The target is a hydrogenase maturation protease from Clostridium tarantellae, possibly a single domain of it.

Target sequence: MEALIMIKVFGMGDFSLGDDSIGARTIEYLKDEIENLSQTVKVIIGSREEKNYFEEINKDDFIIIVDSGSFGKKIGGITNISLVQCDNLINGNYNLEKESFINVLRKDYRHIKGVLIAIEVMNIQKQAHLSIEIQKCFDKICKRVLDIIKYLVKISS

Starting binder: MSEKERKEQQIIFEIAEIKFIFIEKEQQKADEASDDDDDEDEKLQKILEEADKRFQVMKKKAEEAMQ

Predicted starting complex, target first:
Amino acid sequence: MEALIMIKVFGMGDFSLGDDSIGARTIEYLKDEIENLSQTVKVIIGSREEKNYFEEINKDDFIIIVDSGSFGKKIGGITNISLVQCDNLINGNYNLEKESFINVLRKDYRHIKGVLIAIEVMNIQKQAHLSIEIQKCFDKICKRVLDIIKYLVKISS
Amino acid sequence: MSEKERKEQQIIFEIAEIKFIFIEKEQQKADEASDDDDDEDEKLQKILEEADKRFQVMKKKAEEAMQ
């Protein structure tokens, strides 16, 4: 039996930090629908407290990361960046100060191909729920993220 | 899976990254041209359709080069 090359979708965020959790919450909400796109697609919810992210990554996989960001768009807006382009963000990055999952990927796993889908947020506050502003557009965020993931899965199949 | 097949899939993933960059550029153009939030889903679908067409062209050229 041949090993399959996988597309792995990571929803990232800290559930205790309000809108920082938007990536994880979006992908958690979409998980079943995403995994039903293909048997080569797997969802991982990557809380920043969990240390097993890199055990989920094989050398030939394609990685889709959904996370919060600050790129100057309206709240709930989406920025699409390849992992290679993230190297250009080191001096003006969206969250590299936190030694993010992406920073480790680009430093230690440079062969991995993938993309970042960043969801614009304004306030990162210590709270267990999304801001009202994000809640109002959550359904639209989910639809747009899913449409982009569907496209990526389709062309990568 | 053979080493050749794995390398071919990596080329497909590289093309996917390139078209992802195209999607962002087209979204930025659409945002500059319109301030209507209700049209964003229709705009994204049109962008993804064009990205798919461009992907297929690049994929075909890459497949021809591998032969």
């Amino acid at each position: 039996m041949e090993a399959l090359i996988m597309i792995k979708v990571f929803g990232m965020g800290d559930f205790s930090l309000g809108d920082d959790s938007i990536g994880a919450r979006t992908i958690e909400y979409l998980k079943d629908e995403i995994e039903n796109l293909s048997q080569t697609v797997k969802v991982i919810i990557g809380s920043r407290e969990e240390k097993n992210y890199f055990e989920e990554i094989n050398k030939d996989d394609f990685i889709i990361i959904v996370d919060s960001g600050s790129f100057g768009k309206k709240i709930g807006g989406i920025t699409n960046i390849s992992l290679v382009q993230c190297d250009n963000l080191i001096n003006g990055n969206y969250n590299l100060e936190k030694e993010s999952f992406i920073n480790v990927l680009r430093k230690d796993y440079r062969h991995i191909k993938g993309v970042l889908i960043a969801i614009e947020v304004m306030n990162i506050q210590k709270q267990a729920h999304l801001s009202i502003e994000i809640q109002k557009c959550f359904d639209k965020i989910c639809k747009r993220v899913l449409d982009i993931i569907k496209y990526l899965v389709k062309i990568s199949s | 899976m053979s080493e050749k097949e794995r390398k071919e899939q990596q080329i497909i993933f590289e093309i996917a990254e390139i078209k992802f960059i195209f999607i962002e550029k087209e979204q930025q153009k659409a945002d500059e041209a319109s301030d209507d939030d209700d049209d964003e889903d229709e705009k994204l679908q049109k962008i993804l359709e064009e990205a798919d067409k461009r992907f297929q062209v690049m994929k075909k050229k890459a497949e021809e080069a591998m032969q």

This 67-residue minibinder meets the target with two helices. Along helix 1, binder Phe13 and Ala16 lie against target Phe62, Phe20 reaches a hydrophobic patch around target Val115 and Leu152, and Glu24 meets target Lys73 and Asn80. Helix 2 follows the target's last helix, offering acidic residues to Lys140 and Arg144 and nonpolar ones to Tyr151 and Ile155.

All structures and outcomes here are computed rather than measured, with each effect drawn from a comparison of predicted interfaces. Every round mutates the baseline, the best binder so far, and is judged against it.

## Round 1: positions 21 and 27

What does p.Ile21Val/p.Gln27Met do in helix 1?

Result: The modelled interaction gets stronger. Val21 keeps isoleucine's contact with target Gln85. Met27 gives up glutamine's hydrogen bond to target Asn80 and only brushes that residue and Ile78. A nonpolar side chain may suit the vicinity of Ile78, but these contacts hardly explain the gain, and neither mutation is isolated. Both enter the baseline.

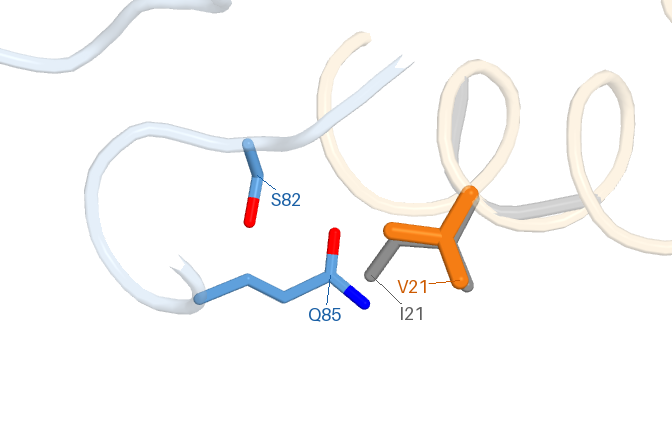
Binder p.Ile21Val near target Ser82 and Gln85, with the old side chain gray, the new one orange and target residues blue. Only one of the repeated predictions is pictured each time, with dashes for its possible hydrogen bonds; the text counts only contacts that most of the models share.

## Round 2: positions 16 and 51

How does p.Ala16Tyr/p.Ala51Val, with a mutation in each helix, fare?

Result: Computed binding goes down sharply. Ala16 touches target Phe62 and Ile155, and tyrosine also reaches Ile7, Leu152 and Val153. Val51 stays against target Tyr151 but loses alanine's backbone hydrogen bond to it. Binder Arg6 and Gln9 lose hydrogen bonds too, suggesting that the added bulk displaces the binder. The pair is dropped.

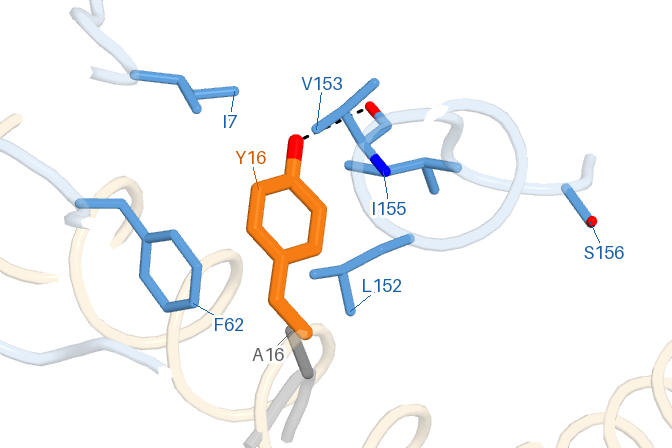
Binder p.Ala16Tyr among target Ile7, Phe62, Leu152 and Ile155.

## Round 3: positions 16 and 44

What follows from p.Ala16Leu/p.Leu44Tyr?

Result: The modelled interface deteriorates greatly. Leu16 adds target Leu152 to alanine's contacts, while Tyr44 in helix 2 keeps target Arg144 but loses Ile148. Leucine is a chemical match for the nonpolar surroundings of position 16, so size may be the trouble, though Tyr44 could equally be responsible. Neither is kept.

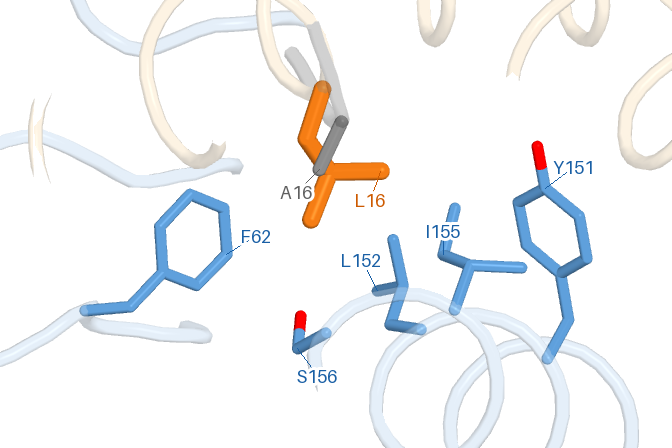
Binder p.Ala16Leu beside target Phe62, Leu152 and Ile155.

## Round 4: positions 24 and 40

What happens when p.Glu24Ser/p.Glu40Phe replaces a glutamate in each helix?

Result: The variant underperforms in silico by a wide margin. Ser24 still hydrogen-bonds to the backbone of target Asn80, but loses the bond to its side chain, the Lys73 salt bridge and the Thr79 contact. Phe40 lies against target Arg144 without glutamate's salt bridges to it and Lys74. The combined polar losses may be the cause, but their shares are unknown. The baseline stands.

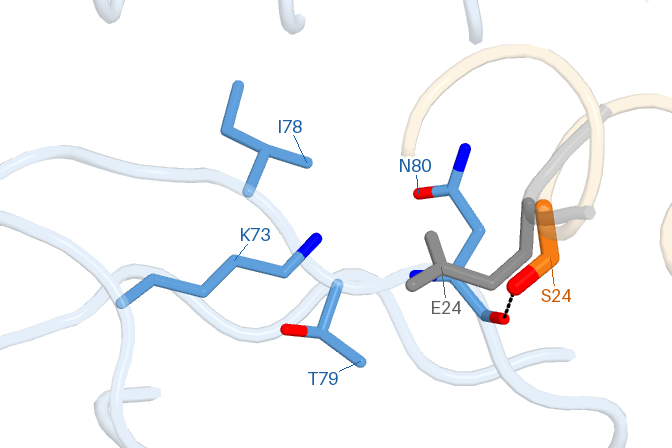
Binder p.Glu24Ser near target Lys73, Thr79 and Asn80.

## Round 5: position 19

How does p.Lys19Met in helix 1 compare with the baseline?

Result: This mutation is predicted to improve binding. Lysine only grazes target Tyr151, whereas methionine settles against both Tyr151 and Ile155. A long, uncharged side chain probably covers this hydrophobic surface without the cost of taking a charge out of water. Met19 is carried forward.

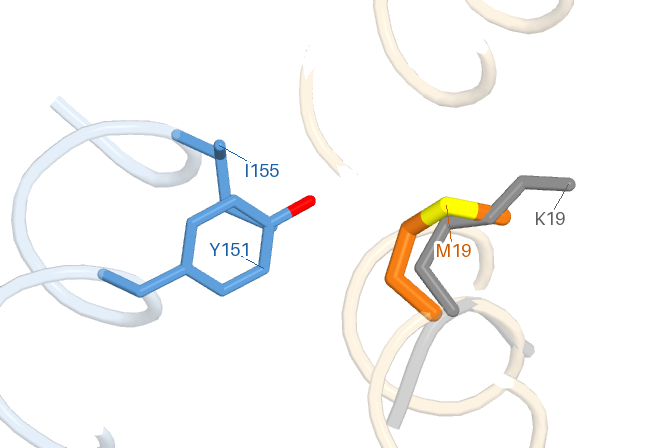
Binder p.Lys19Met beside target Tyr151 and Ile155.

## Round 6: positions 20 and 40

What is the effect of p.Phe20Ala/p.Glu40Phe?

Result: Computed binding goes up. Phe20 spans a patch including target Ile81, Val115, Leu116, Ile148 and Leu152, of which alanine retains just Val115. Phe40 forgoes the salt bridge but stays against target Arg144, whose flat charged group can pair with a ring. Binder Met27 now rests on target Ile78 and Ile148, and Glu17 on Ser82, so removing bulk may let helix 1 seat better. Neither mutation is tested alone, and both are kept.

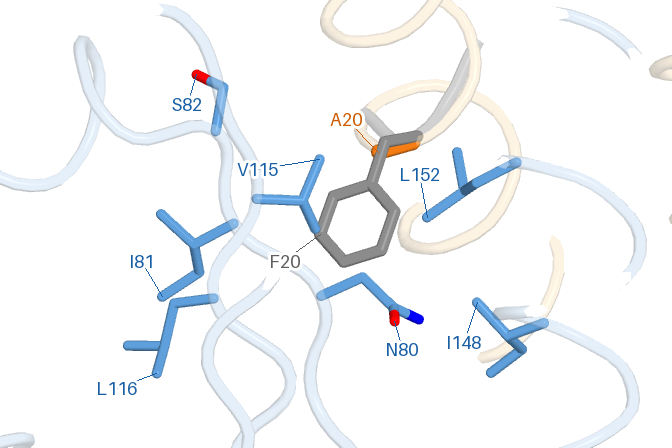
Binder p.Phe20Ala facing target Ile81, Val115, Ile148 and Leu152.

## Round 7: positions 27 and 37

Where does p.Met27Arg/p.Asp37Gly leave the design?

Result: The modelled interaction gets much weaker. Arg27 keeps target Ile78 and hydrogen-bonds to its backbone, but loses Ile148. In helix 2, Gly37 forfeits aspartate's salt bridges to target Lys140 and Arg144. Adding positive charge and removing negative charge both seem ill suited to this basic region, and glycine may also loosen the helix. The pair is discarded.

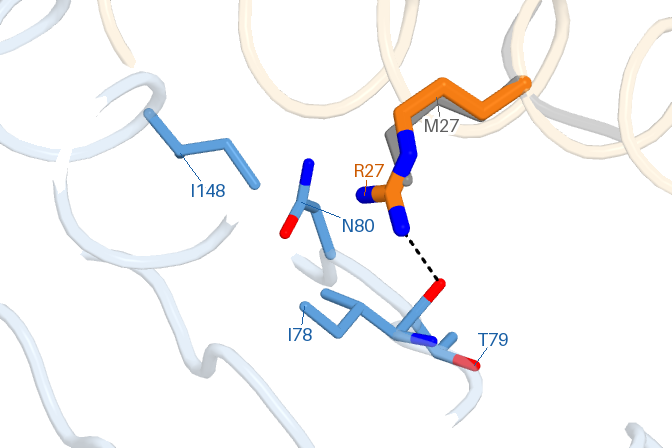
Binder p.Met27Arg near target Ile78, Asn80 and Ile148.

## Round 8: position 12

What comes of p.Ile12Leu in helix 1?

Result: Computed binding is essentially unchanged. Both isomers skim target Ile155 and Ser156, and leucine also just reaches Ser157. At the rim of the interface, this difference in branching apparently matters little. Ile12 stays.

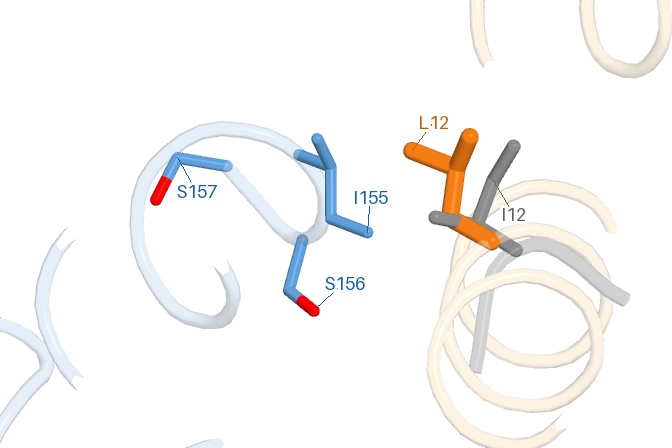
Binder p.Ile12Leu near target Ile155, Ser156 and Ser157.

## Round 9: position 23

How does the interface respond to p.Ile23Asp in helix 1?

Result: The mutation is predicted to impair binding severely. Isoleucine lies against target Tyr151, and aspartate keeps that contact and adds a hydrogen bond. However, binder Met19 loses target Tyr151 and Ile155, and Ala20 loses Val115. A charge in this nonpolar cluster probably costs more than the new bond repays. Ile23 is retained.

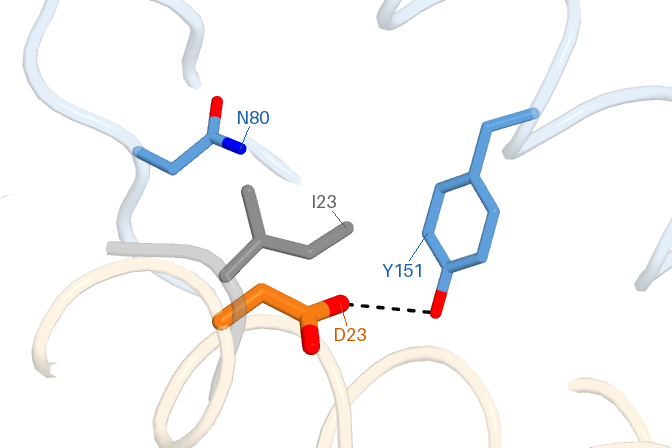
Binder p.Ile23Asp with target Asn80 and Tyr151.

## Round 10: positions 16 and 21

What does p.Ala16Glu/p.Val21Ala do along helix 1?

Result: The modelled interface deteriorates. Glu16 puts a charge among target Phe62, Leu152 and Ile155, while binder Gln9 and Gln10 lose hydrogen bonds to the target backbone. Ala21, like valine, is only marginally in contact with target Gln85. Position 16 is the likelier cause, since every larger residue tried there accompanies a loss, though always alongside another mutation. The baseline is unchanged.

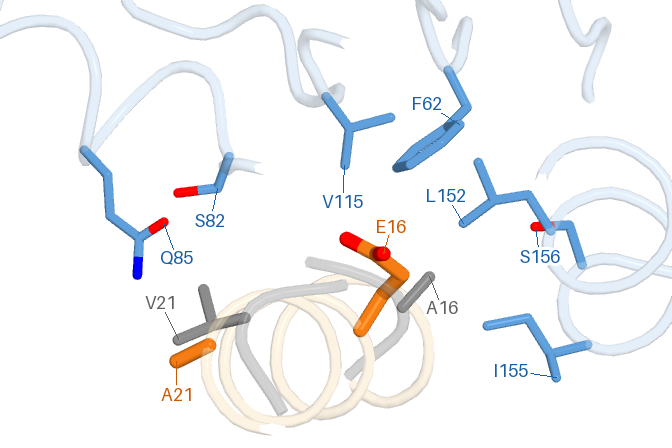
Binder p.Ala16Glu/p.Val21Ala with target Phe62, Gln85, Leu152 and Ile155.

## Round 11: positions 24 and 51

How does p.Glu24Phe/p.Ala51Ser perform?

Result: It performs about level with the baseline in silico. Phe24 trades the polar bonds to target Lys73 and Asn80 for packing against Thr79 and Ile81. Ser51, still small, keeps the backbone hydrogen bond to target Tyr151 and adds a side-chain one. Gains and losses may cancel, and the Lys73 salt bridge looks replaceable. Neither mutation is adopted.

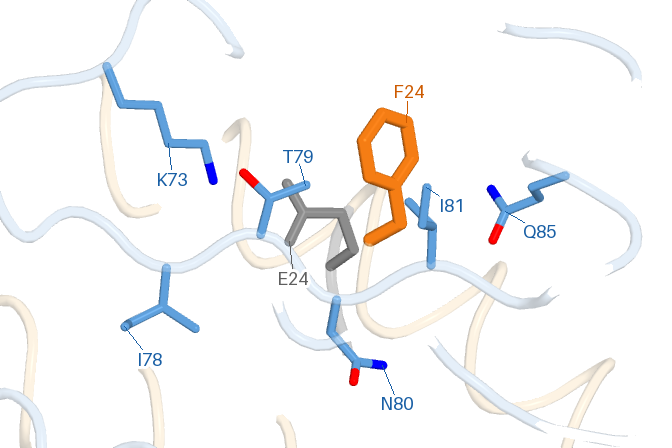
Binder p.Glu24Phe near target Lys73, Thr79, Asn80 and Ile81.

## Round 12: position 19

What does p.Met19Leu change?

Result: The modelled interaction holds about steady. Leucine loses target Ile155 and only just meets Tyr151, so the contacts do not explain the tie. With round 5, it suggests that replacing lysine with something nonpolar matters more than the exact fit. Met19 remains.

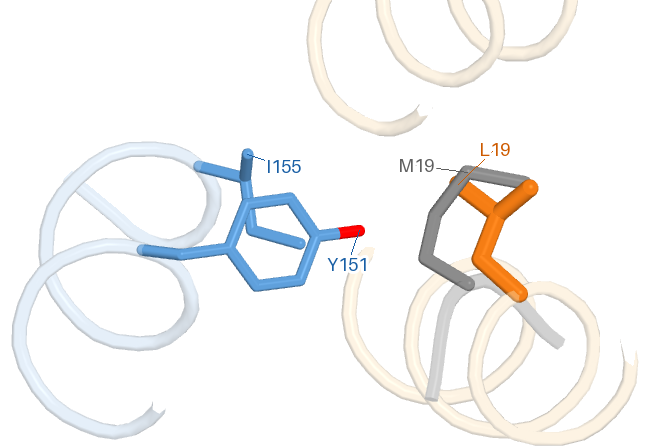
Binder p.Met19Leu beside target Tyr151 and Ile155.

## Round 13: position 24

What happens when p.Glu24Asp shortens the side chain?

Result: No clear change in binding is predicted. Aspartate preserves the salt bridge to target Lys73, the contacts with Thr79 and Asn80, and the hydrogen bond to the Asn80 backbone. The lost bond to the Asn80 side chain appears dispensable. Glu24 stays.

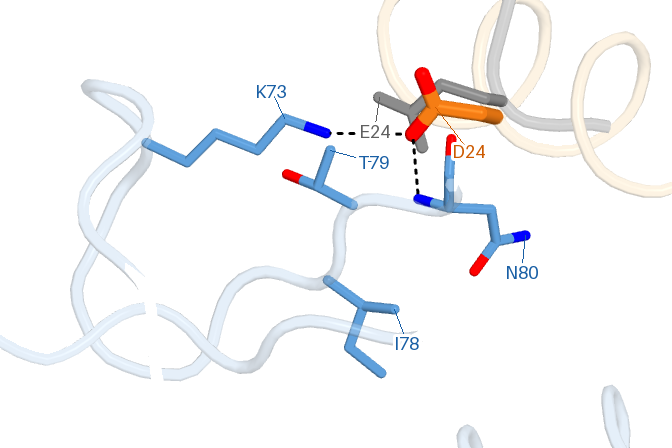
Binder p.Glu24Asp near target Lys73, Thr79 and Asn80.

## Round 14: positions 6 and 24

What is the outcome of p.Arg6Lys/p.Glu24Arg in helix 1?

Result: Computed binding stays roughly where it is. Lys6 loses arginine's salt bridge to target Asp60, but also its close approach to the like-charged Lys59. Arg24 gives up target Lys73, keeps Thr79 and the Asn80 backbone bond, and hydrogen-bonds to Gln85. Position 24 seems to accept either charge when other partners are within reach. The pair is not kept.

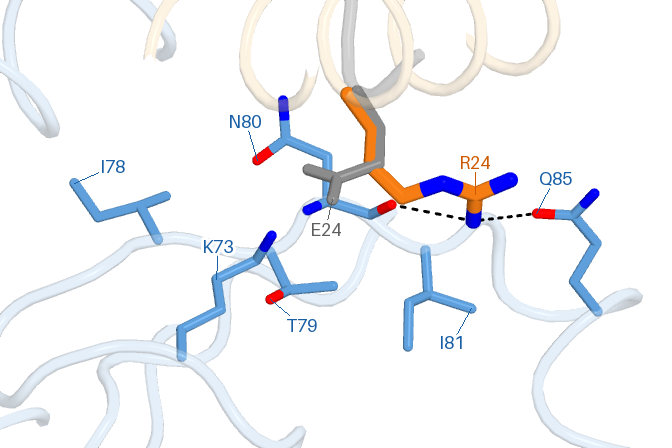
Binder p.Glu24Arg near target Lys73, Thr79, Asn80 and Gln85.

## Round 15: position 51

How does p.Ala51Ile in helix 2 fare?

Result: The modelled interaction gets weaker. Isoleucine touches target Tyr151 but, like valine in round 2, loses the backbone hydrogen bond. Binder Met19 and Ile23 also lose contact with that tyrosine, so a branched side chain probably crowds a spot that alanine or serine fits. Ala51 is retained.

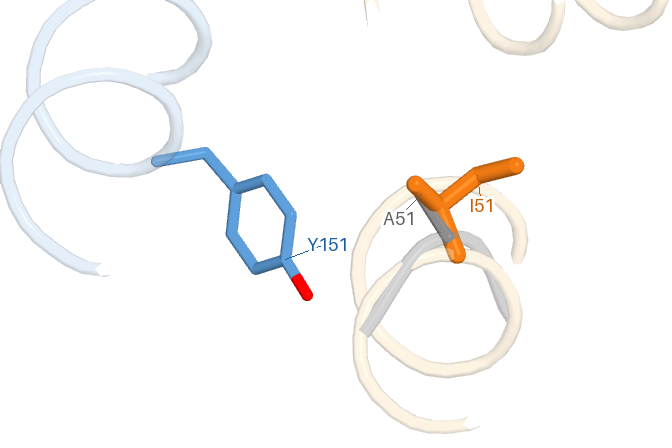
Binder p.Ala51Ile against target Tyr151.

## Round 16: positions 24 and 55

What does p.Glu24Ala/p.Phe55Tyr bring?

Result: This variant underperforms in silico. Ala24 still touches target Thr79 and Asn80 but loses the salt bridge and hydrogen bonds. Tyr55 in helix 2 keeps its contact with target Ile155 and adds a hydrogen bond to that residue's backbone. Alanine, like serine, may be too small to replace what glutamate provides, though Tyr55 could contribute. Both are dropped.

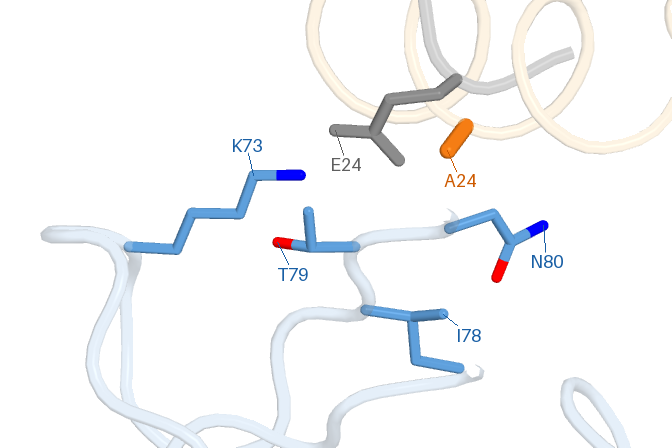
Binder p.Glu24Ala near target Lys73, Thr79 and Asn80.

## The final design

The best design comes from round 6 and carries p.Lys19Met/p.Phe20Ala/p.Ile21Val/p.Gln27Met/p.Glu40Phe. It far outperforms the start in silico, and its interface is predicted with confidence.

Final binder: MSEKERKEQQIIFEIAEIMAVFIEKEMQKADEASDDDDDFDEKLQKILEEADKRFQVMKKKAEEAMQ

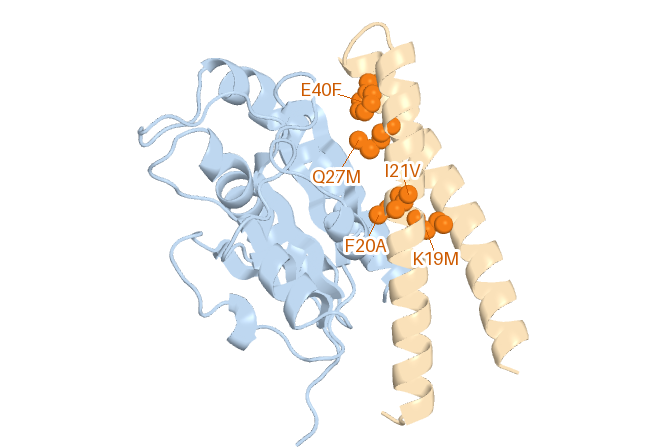
The final complex, with the target pale blue, the binder pale orange and side chains that differ from the start as orange spheres.

## What this target wants

The predictions favor nonpolar cover for target Tyr151 and Ile155, with methionine or leucine at binder position 19, isoleucine at 23 and a small residue at 51. These have the most direct support, from single mutations. Binder Phe13, Leu48 and the polar contacts of Gln9, Gln10 and Glu17 persist in the final interface but are untested.

Paired mutations point less firmly to alanine at binder positions 16 and 20, facing target Phe62 and Val115, and to methionine at 27, against Ile78 and Ile148. Near target Lys140 and Arg144, the favored design keeps binder Asp37 and Asp41 and accommodates Phe40. Position 24 accepts acidic, basic or aromatic side chains in the combinations tried, while serine and alanine appear only in variants with weaker predicted binding.

The models argue against charge at binder position 23, bulk at 51 and probably anything larger than alanine at 16. An added contact or hydrogen bond is no guarantee of better computed binding, especially when it comes at the expense of its neighbors.